The binder covers a patch of helices and loops on a glutaredoxin domain-containing protein from Fungi incertae sedis. The patch presents a tyrosine, a cysteine, a proline and a phenylalanine in a row, with a lysine nearby, a neighbouring loop and a helix carrying both charged and nonpolar side chains.

Target sequence: MPVKKLLLDLIQKNSTMVFSKSYCPFCNTAKKALSQHKYDFKALELDLEPNGDKIQAQLQALTGQTTVPNIFINQKHIGGCDALLKKLSLENV

The starting design is a helical minibinder of 84 residues: SSFADRLLRLLEREARAYAAEKPVFAEAAAEQVRNIGRELAKARGDRERRERGRELYRKQGDQFRRVLSVTPGAMAELRRLLNQ

A model of the two together, with the target as the first chain:
Amino acid sequence: MPVKKLLLDLIQKNSTMVFSKSYCPFCNTAKKALSQHKYDFKALELDLEPNGDKIQAQLQALTGQTTVPNIFINQKHIGGCDALLKKLSLENV
Amino acid sequence: SSFADRLLRLLEREARAYAAEKPVFAEAAAEQVRNIGRELAKARGDRERRERGRELYRKQGDQFRRVLSVTPGAMAELRRLLNQ
Repeated sequence: MPVKKLLLDLIQKNSTMVFSKSYCPFCNTAKKALSQHKYDFKALELDLEPNGDKIQAQLQALTGQTTVPNIFINQKHIGGCDALLKKLSLENV
Repeated sequence: SSFADRLLRLLEREARAYAAEKPVFAEAAAEQVRNIGRELAKARGDRERRERGRELYRKQGDQFRRVLSVTPGAMAELRRLLNQ
């Protein structure tokens, strides 16, 4: 399955992976927080991808999450922007 | 007043309500309103801006639903405005 393989490859190959939409301000908040805490991350802009709807459906099937940002760190599903900000606040910033 | 004015007033009201419930996202909610205002400004005239607003709702409906989720009836009000 090309979409599922792409999704899993992105999560596996990137220590931090952000599934995003280019117009989403909540996604920008997450990216800024990651950068401020010195995380290297990759973002995939689902609204700009030809198969973005299919990728988002696979994300829902894997995680139960329907929203963006949809964030993975070290292959673990962190959640959305609120979950990320909570995790980062516990890292003493 | 114009369609753009009425839409942006609704969205500003709802962004403030969203921020009151979820203060950590106050800037993100405000940025959504500014982004929509910039998109509407690309169109000239009230009819074209209404068509642009409908297009934005179709393509970015999840963002509208997210911010308007804190006020009962706000989504219905938005849909009425878009369909005038």

All structures and binding outcomes here are computed, and none has been measured.

In the starting model, binder Y18, F25, A28, R66 and V67 gather around target F26, while A28, E31 and Q32 of binder helix 2 meet target P25. From binder helix 3, Q60 rests on target Y23, Q63 lies against target C24, and D62 pairs with target K21. This design is the first running best.

Here is the prediction for Q60S+Q63E: binding is sharply down. These helix 3 glutamines previously lay against target Y23 and C24, and the mutant cannot be placed reliably on the target. One replacement shortens a side chain and the other adds a charge, and this mutant alone cannot separate their effects.

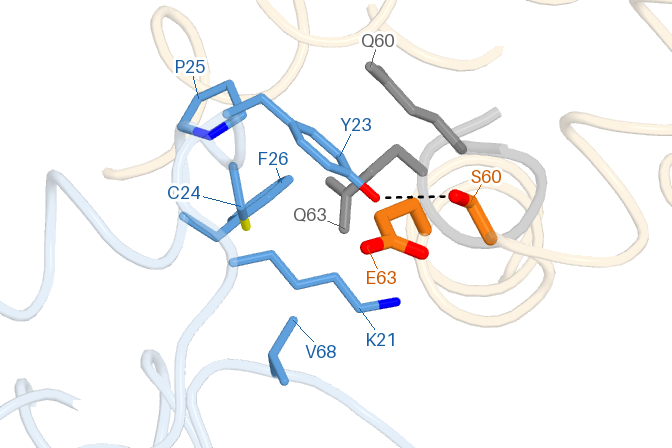
Q60S+Q63E near target K21, Y23, C24 and F26, with old side chains gray, new ones orange and target residues blue. Throughout, dashed lines are the polar contacts of just the one model drawn; the text goes by what most predictions agree on, which may be fewer bonds.

If A28Y is made, the binder is expected to bind far worse. The helix 2 alanine fits against target P25 and F26, whereas tyrosine yields no dependable complex. A space suited to a methyl group probably cannot take a phenol ring.

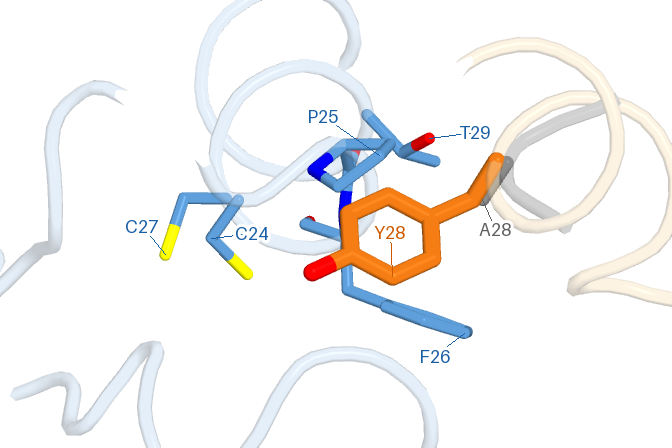
A28Y laid onto the earlier design's pose, beside target P25, F26 and T29.

N35Q seems to diminish predicted affinity. At this helix 2 position, both amides only graze target Y23 and P25, so the contacts do not explain the cost of the extra methylene.

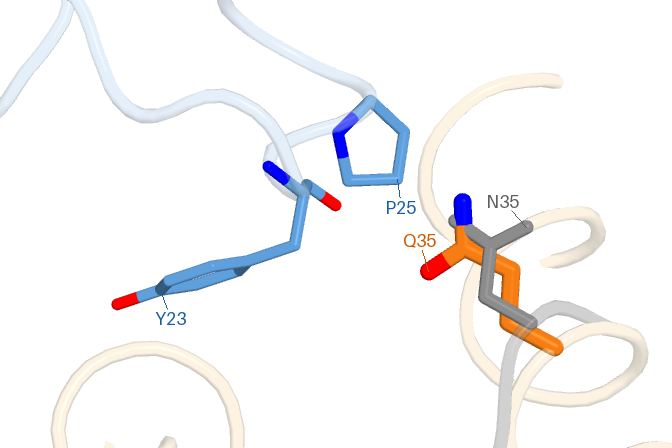
N35Q with target Y23 and P25.

The Q63E mutant is predicted to bind less tightly than the running best. Glutamate keeps the contact with target C24, but the adjacent binder D62 loses its salt bridge to target K21. A second negative charge beside D62 may disturb that pairing.

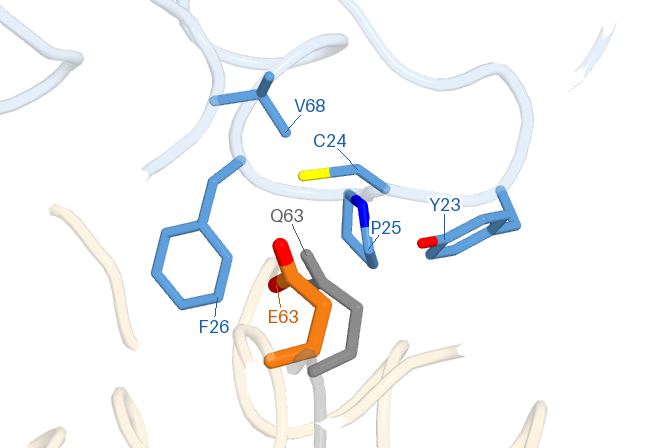
Q63E with target Y23, C24, F26 and V68.

Given Q63E+A76D, the model would expect binding that is about unaltered. Binder E63 now only brushes target Y23, C24, F26 and V68, and the salt bridge from binder D62 is again missing. Position 76, in helix 4, has no lasting target contact as either residue. Compared with Q63E alone, A76D appears to offset the loss by some route the contacts do not reveal. Neither replacement is kept.

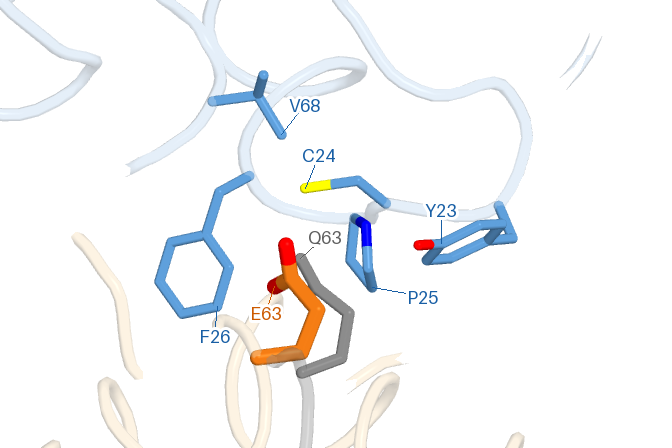
Q63E in the Q63E+A76D mutant, with target Y23, C24, F26 and V68.

For Q60S alone, the computed call is that binding is far down. Glutamine reaches target Y23, and with serine no credible binding arrangement emerges. Serine is probably too short to lie along the ring, and this replacement is enough to account for the large loss with Q60S+Q63E.

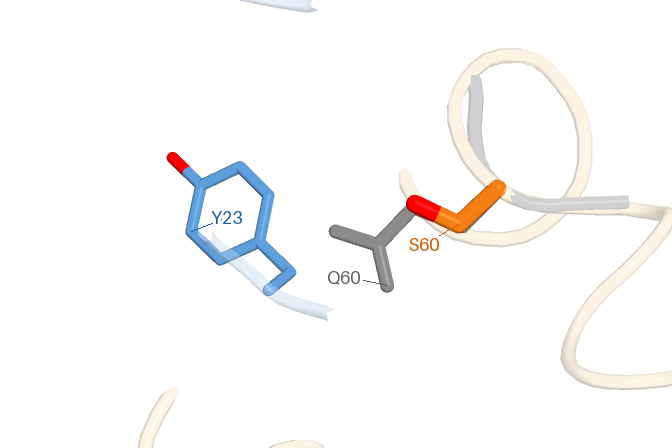
Q60S laid onto the earlier design's pose, beside target Y23.

If F25D is made, the model has the binder holding the target much more weakly. This loop phenylalanine spans target F26, C81, D82 and L85, and the mutant has no settled placement. Aspartate removes a broad nonpolar surface and would put a negative charge near target D82, both plausible reasons for the loss.

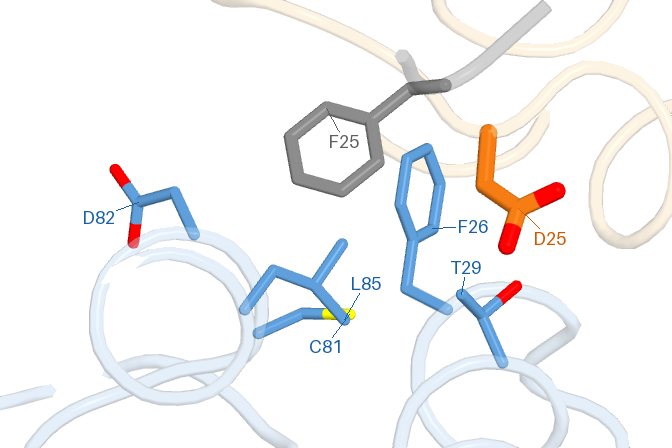
F25D laid onto the earlier design's pose, among target F26, C81, D82 and L85.

Q60L seems to diminish modelled affinity severely. Glutamine's contact with target Y23 gives way to a complex too uncertain to interpret. Since leucine and serine both fare badly, the position may need glutamine's combination of reach and a polar tip.

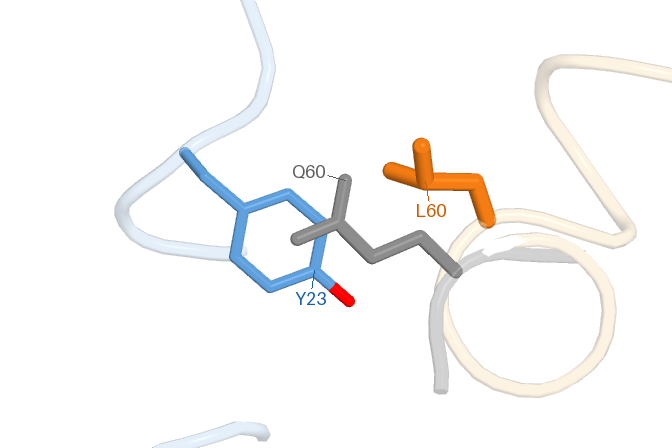
Q60L beside target Y23.

The E31M mutant is computed to bind about as tightly as the running best. Both side chains rest on target P25 from helix 2, suggesting that a flexible carbon chain matters more here than the charge. The replacement is not carried forward.

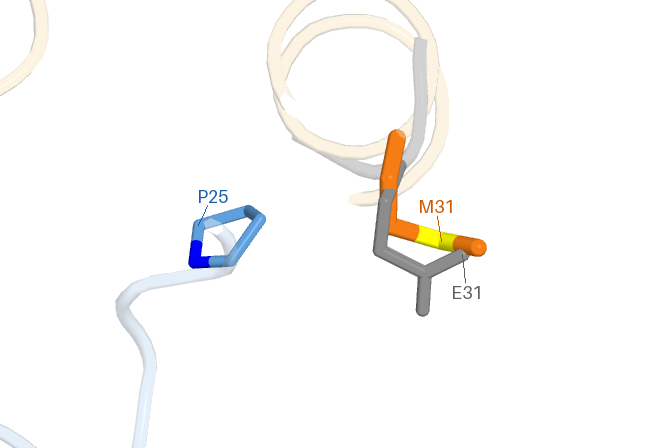
E31M beside target P25.

Given E31Y, the model would expect greatly diminished binding. Where glutamate met target P25, tyrosine leaves the binder without a trustworthy position. Methionine is tolerated, so the rigid, bulky ring is a likelier cause than the loss of charge.

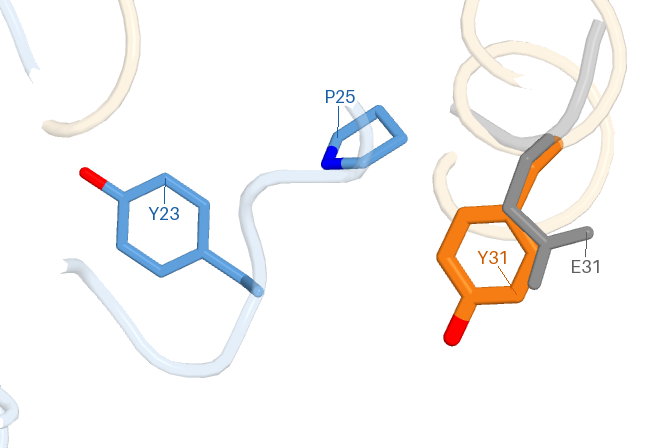
E31Y with target Y23 and P25.

Here is the call for R44K: predicted binding is up. Neither arginine nor lysine at this loop position holds a contact with the target, and binder V67 loses its contact with target F26. The gain is therefore unexplained by the interface. R44K is kept, and this mutant becomes the running best.

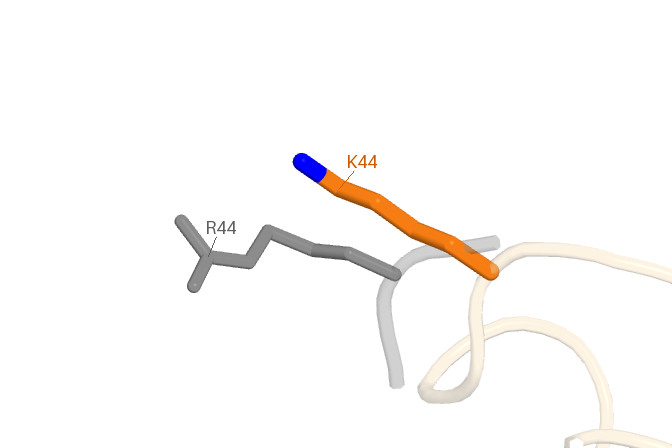
R44K, with no target residue near enough to be drawn.

If Q63E is added to R44K, the binder is expected to bind far worse. In this background binder Q63 lies against target Y23, while glutamate only skims target C24, F26 and V68. Binder D62 also loses a hydrogen bond to target Y23. Again the added acid appears to unsettle its neighbour, although the cost varies with the rest of the sequence.

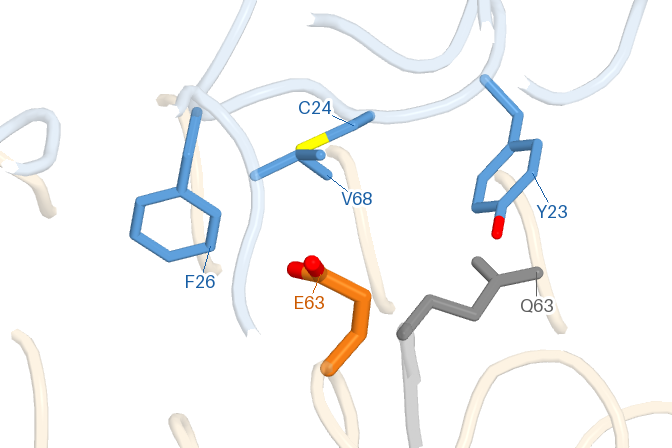
Q63E in the R44K background, with target Y23, C24, F26 and V68.

V24I+F25L seems to enhance predicted affinity. In the binder loop, V24 touched target L85, and the larger isoleucine reaches target D82 as well. Binder L25 keeps target F26, C81 and D82 but gives up L85. The gain comes despite the loss of a salt bridge from binder K22 to target D82 and of the contact between binder A28 and target P25. The two aliphatic side chains may share this surface more comfortably, though neither can be credited alone. Both join R44K in the running best.

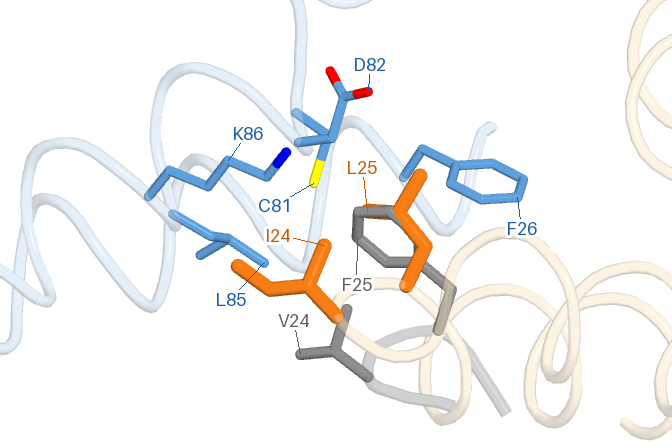
V24I+F25L with target F26, C81, D82, L85 and K86.

The Q32F mutant is predicted to bind more tightly than the running best. This helix 2 position stays against target P25, and binder Q63 gains a contact with target C24. Aromatic faces often stack well on proline rings, which may explain the improvement. Q32F is carried forward.

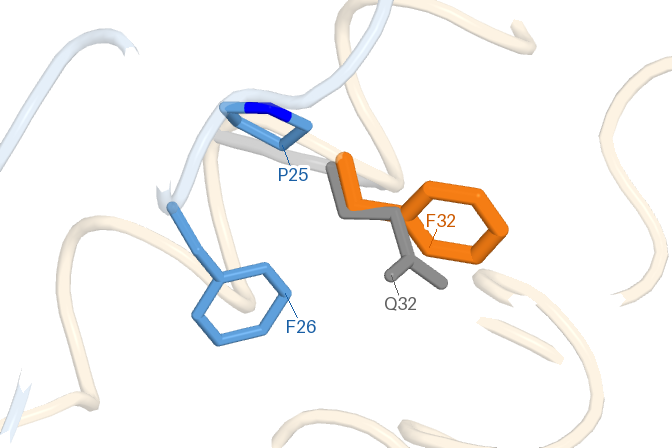
Q32F with target P25 and F26.

Given L25N+D62T, the model would expect much weaker binding. Binder L25 covered target F26, C81 and D82, while binder D62 formed a salt bridge with target K21 and both leaned on and hydrogen-bonded to target Y23. The mutant yields no reliable complex. A polar amide at the nonpolar site, the missing carboxylate, or both could be responsible.

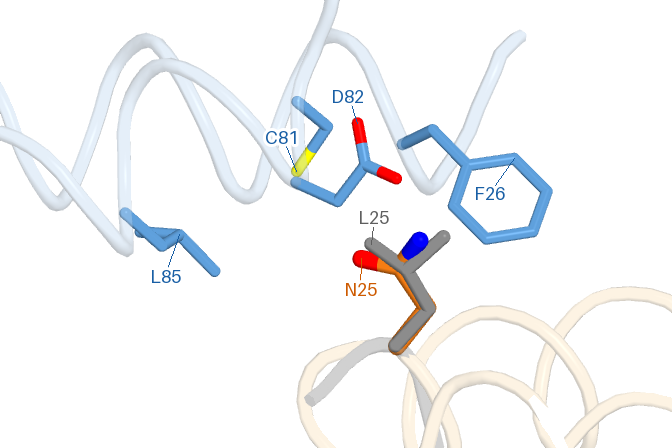
L25N in the L25N+D62T mutant, with target F26, C81, D82 and L85.

The call for F32Y+D62N is that computed binding is steeply down. Tyrosine adds a hydroxyl to the ring on target P25, and asparagine removes the charge from the residue engaging target K21 and Y23. No convincing bound arrangement remains. Both mutants lacking binder D62 fare badly, which hints that its charge matters, but each carries a second replacement.

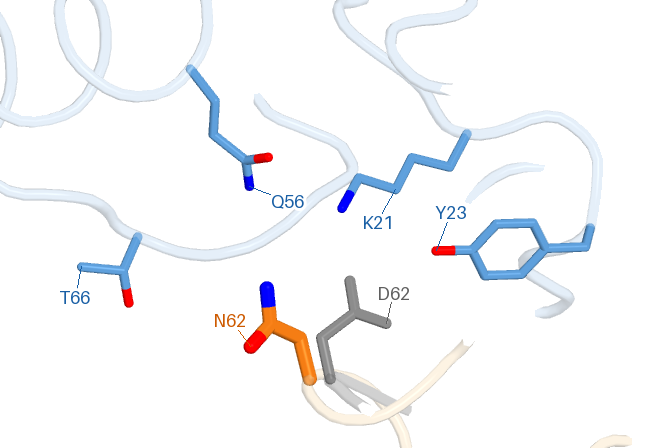
D62N in the F32Y+D62N mutant, with target K21, Y23, Q56 and T66.

If V67A is made, the binder is predicted to bind worse. In the running best this helix 3 valine is back against target F26, whereas alanine makes no persistent contact. Trimming the side chain probably leaves part of the ring uncovered, and valine stays.

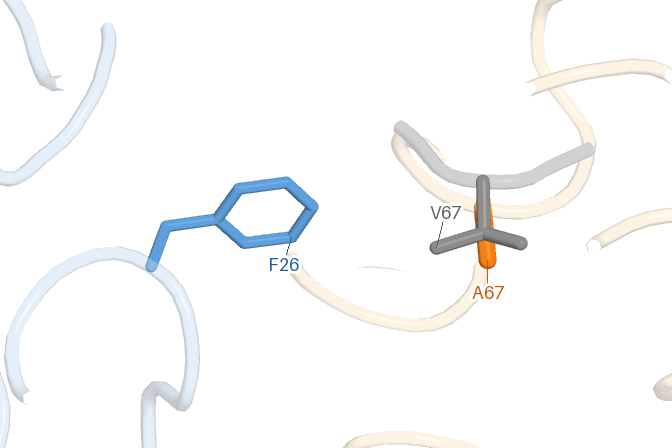
V67A beside target F26.

The best design overall is V24I+F25L+Q32F+R44K, which has a confidently modelled interface and is predicted to bind far better than the start.

Final sequence: SSFADRLLRLLEREARAYAAEKPILAEAAAEFVRNIGRELAKAKGDRERRERGRELYRKQGDQFRRVLSVTPGAMAELRRLLNQ

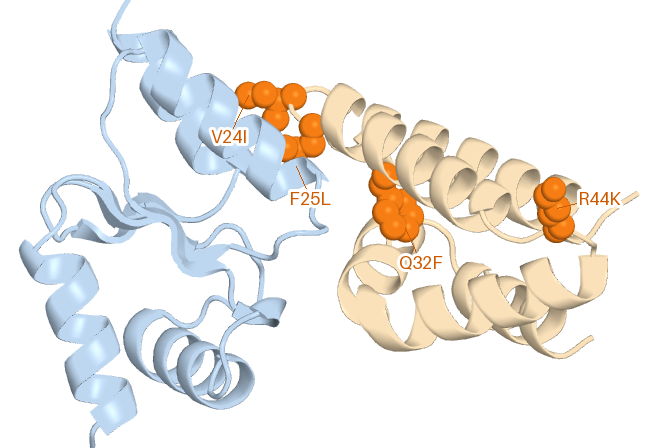
The whole final complex, with the target pale blue, the binder pale orange and side chains that differ from the start as orange spheres.

The predictions favor a binder that encloses target F26 and covers target P25. Binder Y18, L25, A28, R66 and V67 surround the phenylalanine, with R66 also hydrogen-bonding to the backbone of target V68, although Y18 and R66 are never varied. Binder position 28 does better small, and position 67 with valine's bulk. Against the proline, the preference is for phenylalanine at binder position 32 and a flexible chain, glutamate or methionine, at 31. The aliphatic binder pair I24 and L25 covers target C81, D82, L85 and K86.

Around target K21, Y23 and C24, the predictions favor polar side chains: glutamine at binder positions 60 and 63 and, less certainly, aspartate at 62. Binder N35 and K44 are also preferred, for reasons the contacts leave open. The replacements to avoid in the binder are tyrosine at 28 or 31, an acid or probably any small polar residue at 25, serine or leucine at 60, glutamate at 63 and alanine at 67.